Client: I have a nanobody, a small single-domain antibody fragment, 114 residues long, and I want to understand which changes are predicted to make it bind better. The target is an N-acetyltransferase domain-containing protein from Actinomycetes.
Target sequence: MRTGDDRAIGQASLRTLALFAAQAQVSYWVVPAARGAHVAARATRALTDWAFRTVRLHRVFLLHSTANPASCRVALDCGFPAEGTLRGHMLHADGWHDMHVHARLSTDL
Starting nanobody sequence: QVQLVESGGGLVQAEGSLRLSCLVSGDIGLGGAGGWYRQAPGKQREFVARIYSDDETYYADSVRGRFTISKDNSKKTLYLQMGSLQPEDTAVYYCRLLSWSDYWGQGTQVTVSS

In silico complex, binder last:
């Protein structure tokens, strides 16, 4: 992970890769500036396209805390419809967070 | 309730132009991925063009350079400017908004005669 690097103001990565289930989780982070949100969205789109075309995944999903509207906007801006809320799914520094689930399918191309 | 309504289709001669519009109504903006798809008789629906909320665009190879997707957020309208039309472009054209949910329009017919 690149932190403190001027070139790493935002990024996306695949994780929870399940090749036999043809799906993976995408995650992203941004610096607080609006420029970082644009970078994360474009990186997420590129990584998702690569996952569908090259890795041949069917489903790419992401999670964000319901308390994080900025992450929600990135998910929606990348064309990841909402699918629901996972109650108390992740422990953060301030306690358990509900998480929104967004996903994109290879057939959405 | 969200609705997408296409307009601007019709009959046009080869090498002609058409502009399709897609009005998005309801309590939703043009965030997410707006796009156009088409389905020719006997074929599966195929991707034509996509525009994201930050105006990043993508095109199918078959239309690149001839078609331009755009949007007007204040009018909640997606557009497809189609130029240099060929008979192979004949299809029903559908607009799509992949946003909070996956929204589709009803389609508008484009027929290109030789």
């Amino acid at each position: 992970m690149r932190t403190g690097d001027d070139r790493a103001i935002g990024q996306a990565s695949l994780r929870t890769l399940a090749l036999f289930a043809a799906q993976a989780q995408v995650s992203y982070w941004v610096v607080p500036a609006a420029r970082g949100a644009h970078v994360a969205a474009r990186a997420t789109r590129a990584l998702t396209d690569w996952a569908f075309r090259t890795v041949r995944l069917h489903r790419v999903f992401l999670l964000h805390s319901t308390a994080n509207p900025a992450s929600c906007r990135v998910a929606l801006d990348c064309g990841f419809p909402a699918e629901g809320t996972l109650r108390g799914h992740m422990l953060h520094a301030d306690g358990w967070h509900d998480m929104h689930v967004h996903a994109r399918l290879s057939t959405d191309l | 309730q969200v609705q997408l309504v296409e307009s601007g289709g019709g009959l046009v001669q080869a090498e002609g132009s058409l502009r399709l519009s897609c009005l998005v109504s309801g309590d939703i903006g043009l965030g997410g991925a707006g796009g156009w798809y088409r389905q020719a008789p006997g074929k599966q629906r195929e991707f034509v063009a996509r525009i994201y909320s930050d105006d990043e665009t993508y095109y199918a190879d078959s239309v690149r350079g001839r078609f331009t997707i755009s949007k007007d957020n204040s009018k909640k309208t997606l557009y497809l400017q189609m130029g240099s039309l060929q008979p192979e472009d004949t299809a029903v054209y559908y607009c799509r908004l992949l946003s909070w949910s996956d929204y589709w329009g009803q389609g508008t017919q484009v027929t290109v005669s030789s």
How does the starting design sit on the target?

Consultant: Bear in mind that every structure here is a computed model, and every shift in binding is a model's forecast, not a laboratory observation. Residues are numbered straight along each chain as shown.

In the starting model, all three binder loops (CDRs) face the target, with some help from the framework. In CDR3, the binder's Trp100 lies against the target's Leu76 and Ala82 and pairs backbone to backbone with Ala82. Leu98 sits on the target's Gly79, Pro81 and Asp108, and Arg96 forms a salt bridge with Asp108. In CDR2, the binder's Asp54 and Glu56 face a basic patch, the target's Arg42 and Arg45. Tyr52 rests on the target's Arg45 and Cys78, and Ser53 hydrogen-bonds to Asp77. The framework's Tyr37 and Phe47 touch the target's Leu109. CDR1 lies near the target, but its small residues make little contact. This is the first parent sequence, and a mutant replaces it only if it is predicted to be better.

Client: Start with CDR3, where Leu98 sits on the target's Gly79, Pro81 and Asp108. Is L98I expected to be affinity-enhancing or affinity-reducing?

Consultant: Expected to be neither, so the parent sequence stays. The binder's new Ile98 keeps the target's Gly79 and Pro81 but loses Asp108, while the neighbouring Trp100 picks up the target's His100 and His102. Leucine and isoleucine are equally greasy and alike in size, which probably explains the small effect.

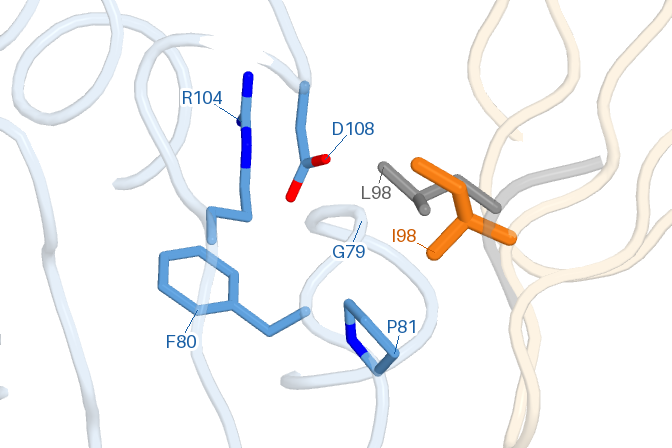
Close-up of L98I, with the old side chain in gray, the new one in orange and the target's residues, including Gly79, Pro81 and Asp108, in blue. These views use one predicted model apiece and draw its polar contacts as dashes; the text counts only contacts that most of the models share.

Client: Now CDR2. Asp54 has salt bridges to the target's Arg42 and Arg45. Is D54E something I'd regret ordering, binding-wise?

Consultant: Not really; predicted binding is about the same, and the parent sequence is kept. The longer Glu54 keeps the negative charge but has no steady contact with the target in the model. The binder's Glu56 gains a salt bridge to the target's Arg42, which may make up for part of the loss.

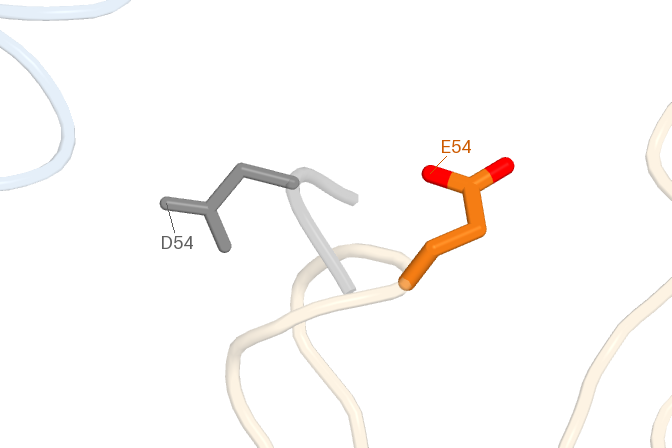
Close-up of D54E, with the old binder laid onto the new pose and no target residue close enough to be drawn.

Client: In CDR1, Ala33 only grazes the target's Gly79. Predict the outcome of A33I on complex formation with the target.

Consultant: Complex formation is predicted to be strongly favoured, and this mutant becomes the parent sequence. Where the binder's Ala33 had almost no contact, Ile33 now rests on the target's Cys78, Gly79 and Leu109. Some framework contacts disappear: Tyr37 loses its hydrogen bond to the backbone of the target's Asp108, and Phe47 leaves Leu109. The likely gain is a larger greasy side chain covering a mostly nonpolar patch.

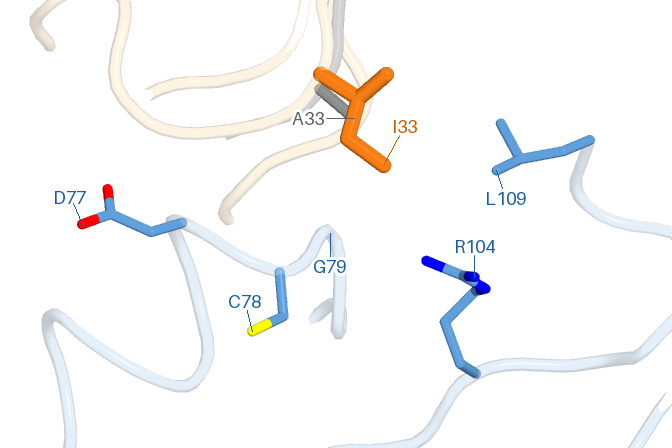
Close-up of A33I beside the target's Cys78, Gly79 and Leu109.

Client: With Ile33 in place, what happens to binding if we go with S53Y? Ser53 is the CDR2 residue next to the target's Asp77.

Consultant: It gets weaker, by prediction, so the parent sequence stands. The binder's Ser53 both touches and hydrogen-bonds to the target's Asp77. Tyr53 still touches Asp77 and adds the target's Ala41, but the hydrogen bond is gone. One reading is that a small polar residue suits this spot better than a bulky aromatic one.

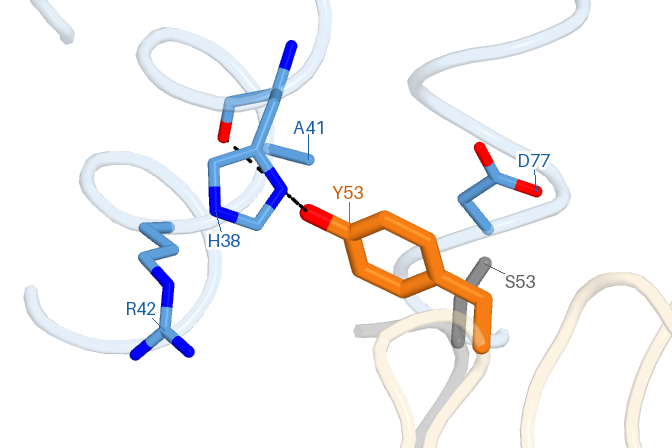
Close-up of S53Y near the target's Ala41 and Asp77.

Client: Back to position 33, where Ile33 covers the target's Cys78, Gly79 and Leu109. Is I33L expected to be affinity-enhancing or affinity-reducing?

Consultant: Expected to be reducing, so Ile33 stays in the parent sequence. The binder's Leu33 keeps only the target's Leu109 and gives up Cys78 and Gly79. Tyr37 and Phe47 regain contact with Leu109, but the prediction still falls. Leucine has the same size and greasiness as isoleucine, so the difference probably lies in where the side chain branches.

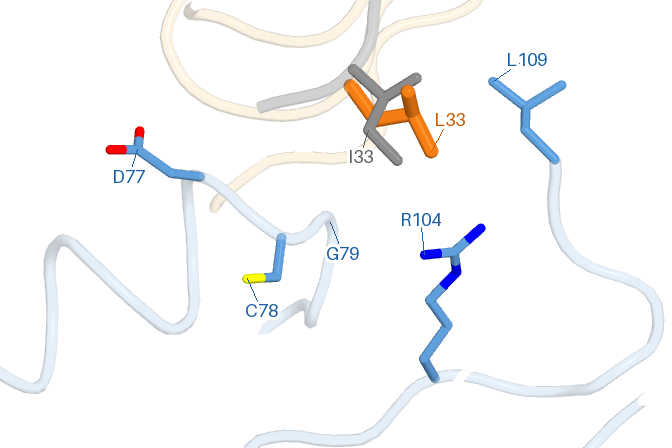
Close-up of I33L beside the target's Cys78, Gly79 and Leu109.

Client: Next door, Gly32 comes close to the target's Leu76 and Asp77 without really engaging them. Is G32Y something I'd regret ordering, binding-wise?

Consultant: Probably; predicted binding gets much worse, and the parent sequence is unchanged. The model cannot place this mutant reliably on the target, so there are no new contacts to interpret. A large aromatic ring where there was no side chain at all may simply not fit, but that is a guess.

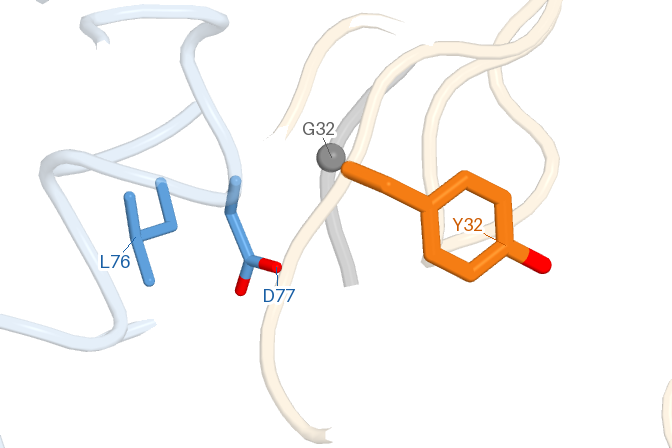
Close-up of G32Y near the target's Leu76 and Asp77.

Client: What about a slightly smaller side chain at position 33? Predict the outcome of I33V on complex formation with the target.

Consultant: Complex formation is predicted to be disfavoured, and the parent sequence keeps Ile33. The binder's Val33 only skims the target's Leu76, Asp77, Cys78 and Gly79, and its contact with Leu109 is gone. Valine is greasy and branched like isoleucine but one carbon shorter, so it probably fills the patch less well.

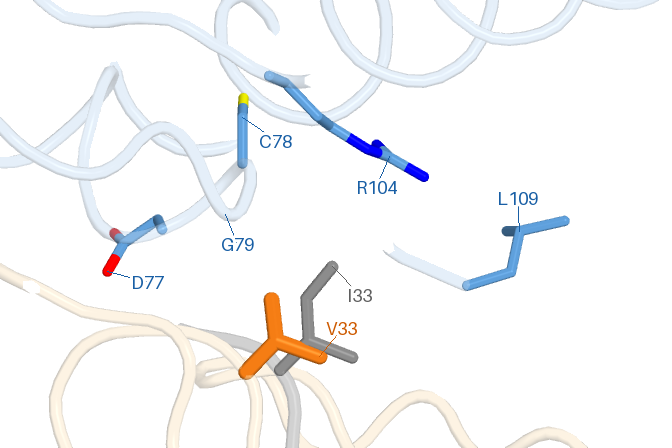
Close-up of I33V beside the target's Cys78, Gly79 and Leu109.

Client: In the current parent sequence, Leu98 touches the target's Gly79 and Pro81. What happens to binding if we go with L98F?

Consultant: It weakens, according to the prediction, so Leu98 remains. Contacts alone would suggest otherwise: the binder's Phe98 keeps the target's Gly79 and Pro81 and adds Asp108 and Leu109. The contacts do not explain the result. It is a reminder that touching more residues does not guarantee a better prediction.

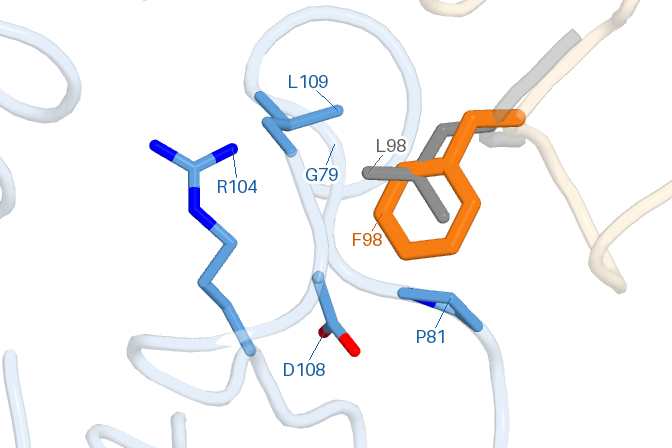
Close-up of L98F among the target's Gly79, Pro81, Asp108 and Leu109.

Client: Gly31, in CDR1, is close to the target's Leu76 and Asp77 but has no side chain to use. Is G31R expected to be affinity-enhancing or affinity-reducing?

Consultant: Expected to be enhancing, and this mutant becomes the new parent sequence, carrying both Ile33 and Arg31. The binder's Arg31 forms a salt bridge with the target's Asp77 and lies along Leu76 and Arg73. Its charge is also close to that of the target's Arg73, which should be unfavourable. The opposite charge on Asp77 plausibly outweighs that.

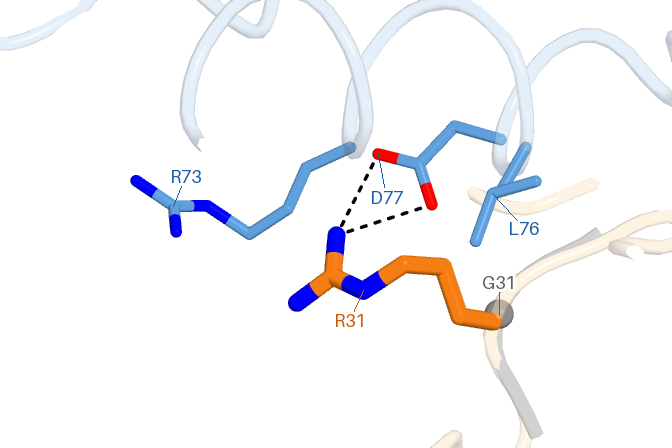
Close-up of G31R beside the target's Arg73, Leu76 and Asp77.

Client: Trp100 in CDR3 now touches the target's Leu76, Ala82, His100 and His102, and pairs with Ala82 through its backbone. Is W100I something I'd regret ordering, binding-wise?

Consultant: Probably; binding is predicted to get worse, so Trp100 stays in the parent sequence. The binder's Ile100 keeps the target's Leu76 and Ala82, including the backbone pairing, but loses both histidines. Isoleucine is greasy but smaller and not aromatic, so it likely cannot cover the same surface.

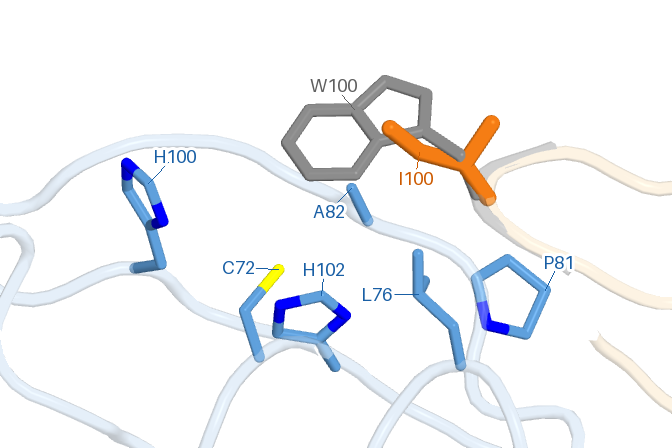
Close-up of W100I near the target's Leu76, Ala82, His100 and His102.

Client: Glu56, in CDR2, holds a salt bridge to the target's Arg45. Predict the outcome of E56V on complex formation with the target.

Consultant: It is predicted to leave complex formation roughly unaffected, and the parent sequence is retained. The binder's Val56 has no charge and only skims the target's Arg45, so the salt bridge is lost at little predicted cost. The binder's Asp54 also pairs with Arg45 in the parent sequence, which may make Glu56 partly redundant.

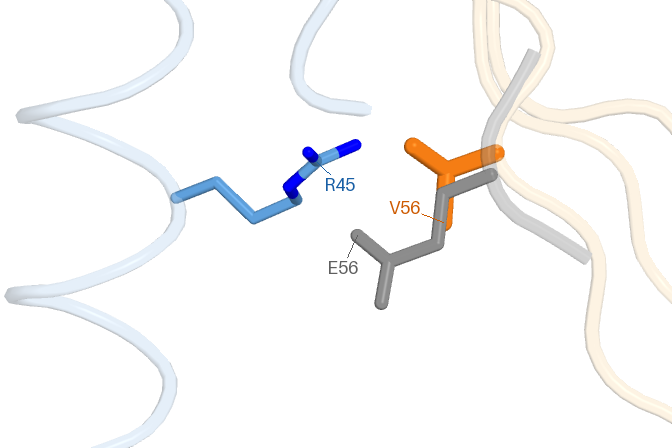
Close-up of E56V near the target's Arg45.

Client: I'd like to see position 33 put back to its original residue while Arg31 stays. What happens to binding if we go with I33A?

Consultant: It becomes far weaker in the prediction, so the parent sequence holds. The binder's Ala33 just brushes the target's Gly79, losing Cys78 and Leu109. Trp100 also lets go of the target's His100 and His102. Tyr37 recovers its hydrogen bond to the backbone of the target's Asp108, but that does not rescue the mutant. Alanine is probably too small to cover this patch, and Arg31 does not make up for it.

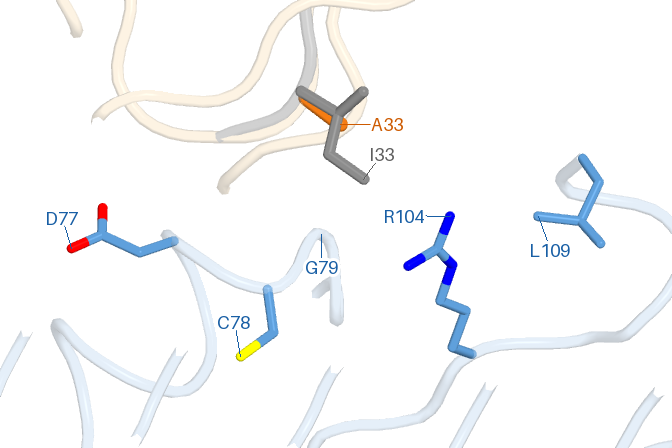
Close-up of I33A beside the target's Cys78, Gly79 and Leu109.

Client: Asp54 is now paired with the target's Arg45. Is D54Y expected to be affinity-enhancing or affinity-reducing?

Consultant: Expected to be neither; the parent sequence carries on. The binder's Tyr54 gives up the salt bridge to the target's Arg45, but touches His38, Ala41 and Asp77 and hydrogen-bonds to Asp77. The new contacts may offset the lost charge pair.

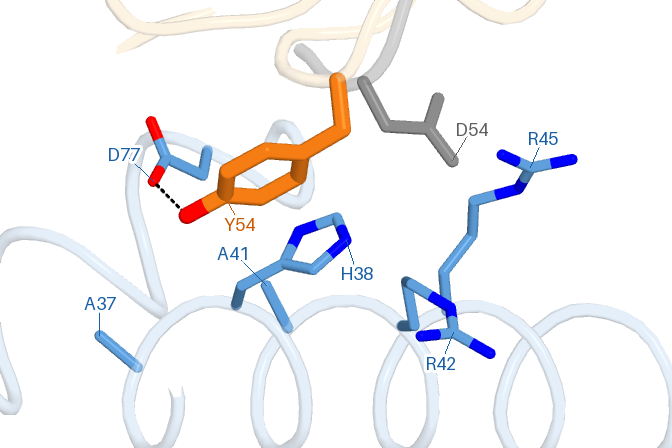
Close-up of D54Y among the target's His38, Ala41, Arg45 and Asp77.

Client: Tyr52, in CDR2, rests on the target's Arg45. Is Y52F something I'd regret ordering, binding-wise?

Consultant: Not really; binding is predicted to be about the same, and the parent sequence keeps Tyr52. The binder's Phe52 makes the same contact with the target's Arg45. Phenylalanine is tyrosine without the hydroxyl, so that group probably contributes little here.

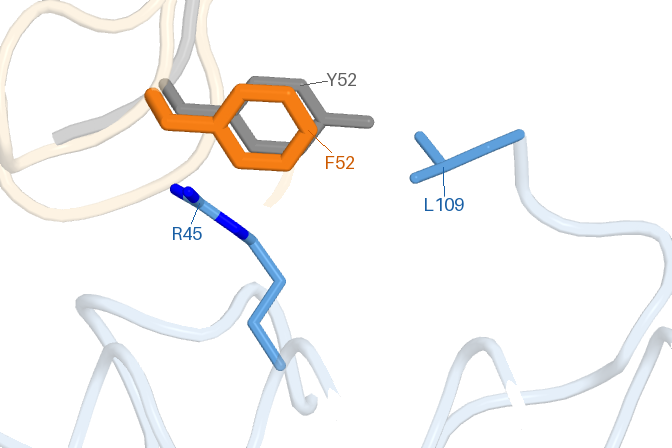
Close-up of Y52F beside the target's Arg45 and Leu109.

Client: Arg50, at the start of CDR2, lies against the target's Leu109. Predict the outcome of R50A on complex formation with the target.

Consultant: Complex formation is predicted to be disfavoured, so Arg50 stays in the parent sequence. The binder's Ala50 has no steady contact with the target, although Leu98 picks up Asp108. The long arginine chain can lie along a greasy residue such as Leu109, and alanine is probably too short to do so.

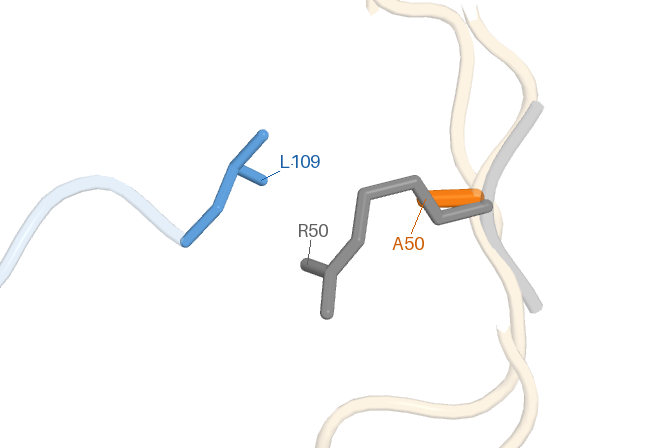
Close-up of R50A near the target's Leu109.

Client: What happens to binding if we go with Y52R, placing a positive charge where Tyr52 meets the target's Arg45?

Consultant: It becomes much weaker by prediction, and the parent sequence is unchanged. The binder's Arg52 leaves the target's Arg45 and forms a salt bridge with Asp49 instead. Around it, Ile33 loses the target's Cys78 and Leu109, and Arg50 loses Leu109. Ser53 gains hydrogen bonds to Arg45 and to the backbone of Asp77, which is not enough. A positive side chain is likely a poor neighbour for the target's Arg45, and the new salt bridge does not compensate.

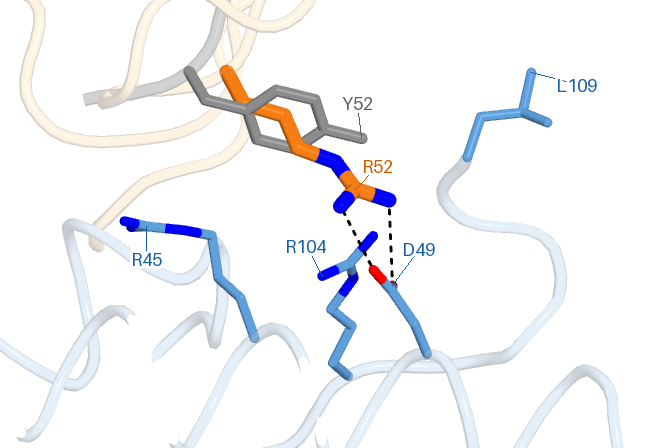
Close-up of Y52R near the target's Arg45, Asp49 and Leu109.

Client: We saw I33L before Arg31 was present. On the present parent sequence, is I33L expected to be affinity-enhancing or affinity-reducing?

Consultant: Expected to be reducing, and this time by a large margin, so Ile33 stays. The binder's Leu33 only skims the target's Leu76, Gly79 and Arg104, without the firm contacts Ile33 makes on Cys78, Gly79 and Leu109. Arg96 gains a salt bridge with the target's Asp108, yet the prediction still drops. As before, the branching of the side chain seems to matter as well as its size.

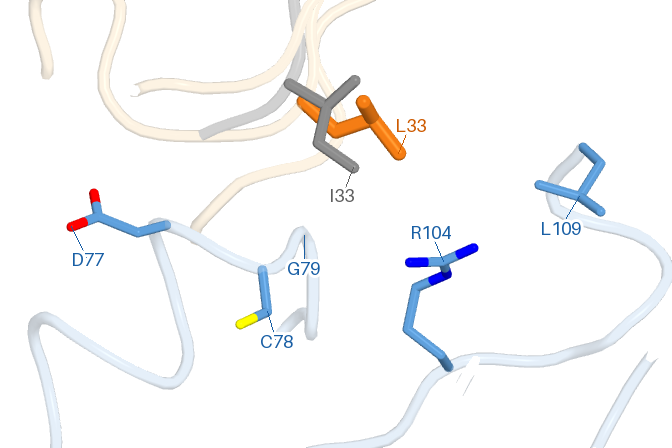
Close-up of I33L, made with Arg31 present, beside the target's Cys78, Gly79 and Leu109.

Client: Ser101, near the end of CDR3, just brushes the target's Pro81. Is S101T something I'd regret ordering, binding-wise?

Consultant: Not really; predicted binding is about the same, and the parent sequence remains. The binder's Thr101 brushes the target's Pro81 just as Ser101 does. The extra methyl group is small, and it appears to reach nothing new.

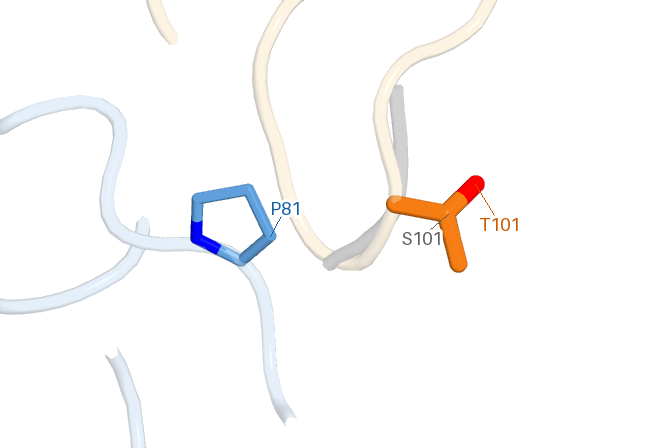
Close-up of S101T near the target's Pro81.

Client: Position 52 again, this time with a small polar residue. Predict the outcome of Y52S on complex formation with the target.

Consultant: Complex formation is predicted to be disfavoured, and the parent sequence keeps Tyr52. The binder's Ser52 still touches the target's Arg45, but it is much smaller and has no aromatic ring, so it probably covers less of that arginine. Arg50 also ends up near the target's Arg53, a like charge that may not help.

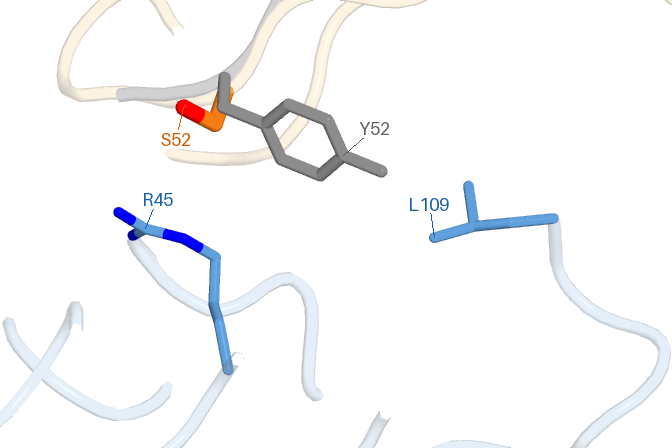
Close-up of Y52S beside the target's Arg45 and Leu109.

Client: So which sequence comes out on top?

Consultant: The parent sequence that carries A33I and G31R, which is predicted to bind far better than the starting design.
Final nanobody sequence: QVQLVESGGGLVQAEGSLRLSCLVSGDIGLRGIGGWYRQAPGKQREFVARIYSDDETYYADSVRGRFTISKDNSKKTLYLQMGSLQPEDTAVYYCRLLSWSDYWGQGTQVTVSS

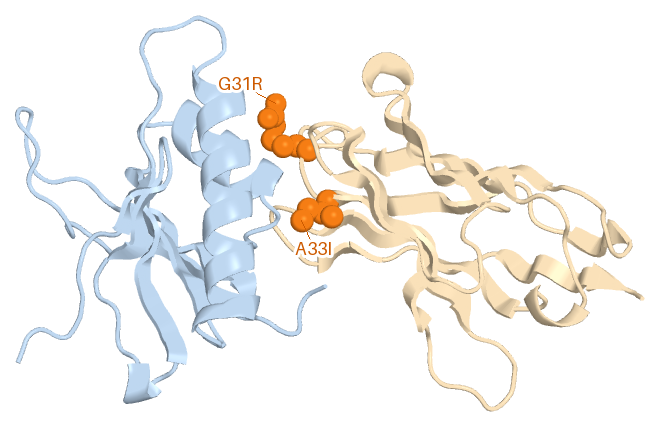
The whole final complex, with the target in pale blue, the binder in pale orange and the side chains that differ from the start as orange spheres.

Client: What does this target want from a binder?

Consultant: The predictions favor filling the greasy patch first. Binder position 33 faces the target's Cys78, Gly79 and Leu109, and isoleucine does best there. Alanine, valine and leucine are all predicted to be worse, so both size and shape seem to count.

Beside it, position 31 favors a long, positive side chain that can reach the target's Asp77. Only arginine is tried there, so lysine remains an open question. Position 32 is best left as glycine, since tyrosine, the one replacement tried, is predicted to do serious harm.

In CDR3, position 100 favors a broad aromatic side chain: tryptophan reaches the target's Leu76, Ala82 and both histidines, and isoleucine does not. Position 98 accepts leucine or isoleucine, although isoleucine is tested only in the starting design. Phenylalanine is predicted to be worse there, for reasons the contacts do not show. Position 101 tolerates serine or threonine.

In CDR2, position 52 wants a flat aromatic side chain against the target's Arg45. Tyrosine and phenylalanine serve about equally in the predictions, serine is weaker, and arginine should be avoided. Position 50 favors arginine over alanine, apparently for its reach along Leu109. Position 53 favors a small serine over tyrosine near Asp77.

The acidic residues at 54 and 56 look sensible opposite the target's arginines, yet single replacements there change little in the predictions. Those positions have room for other needs, though changing both at once is untested. The broader lesson is to judge a change by how well it suits its particular neighbours, because neither an extra contact nor a new salt bridge is a reliable sign of better predicted binding.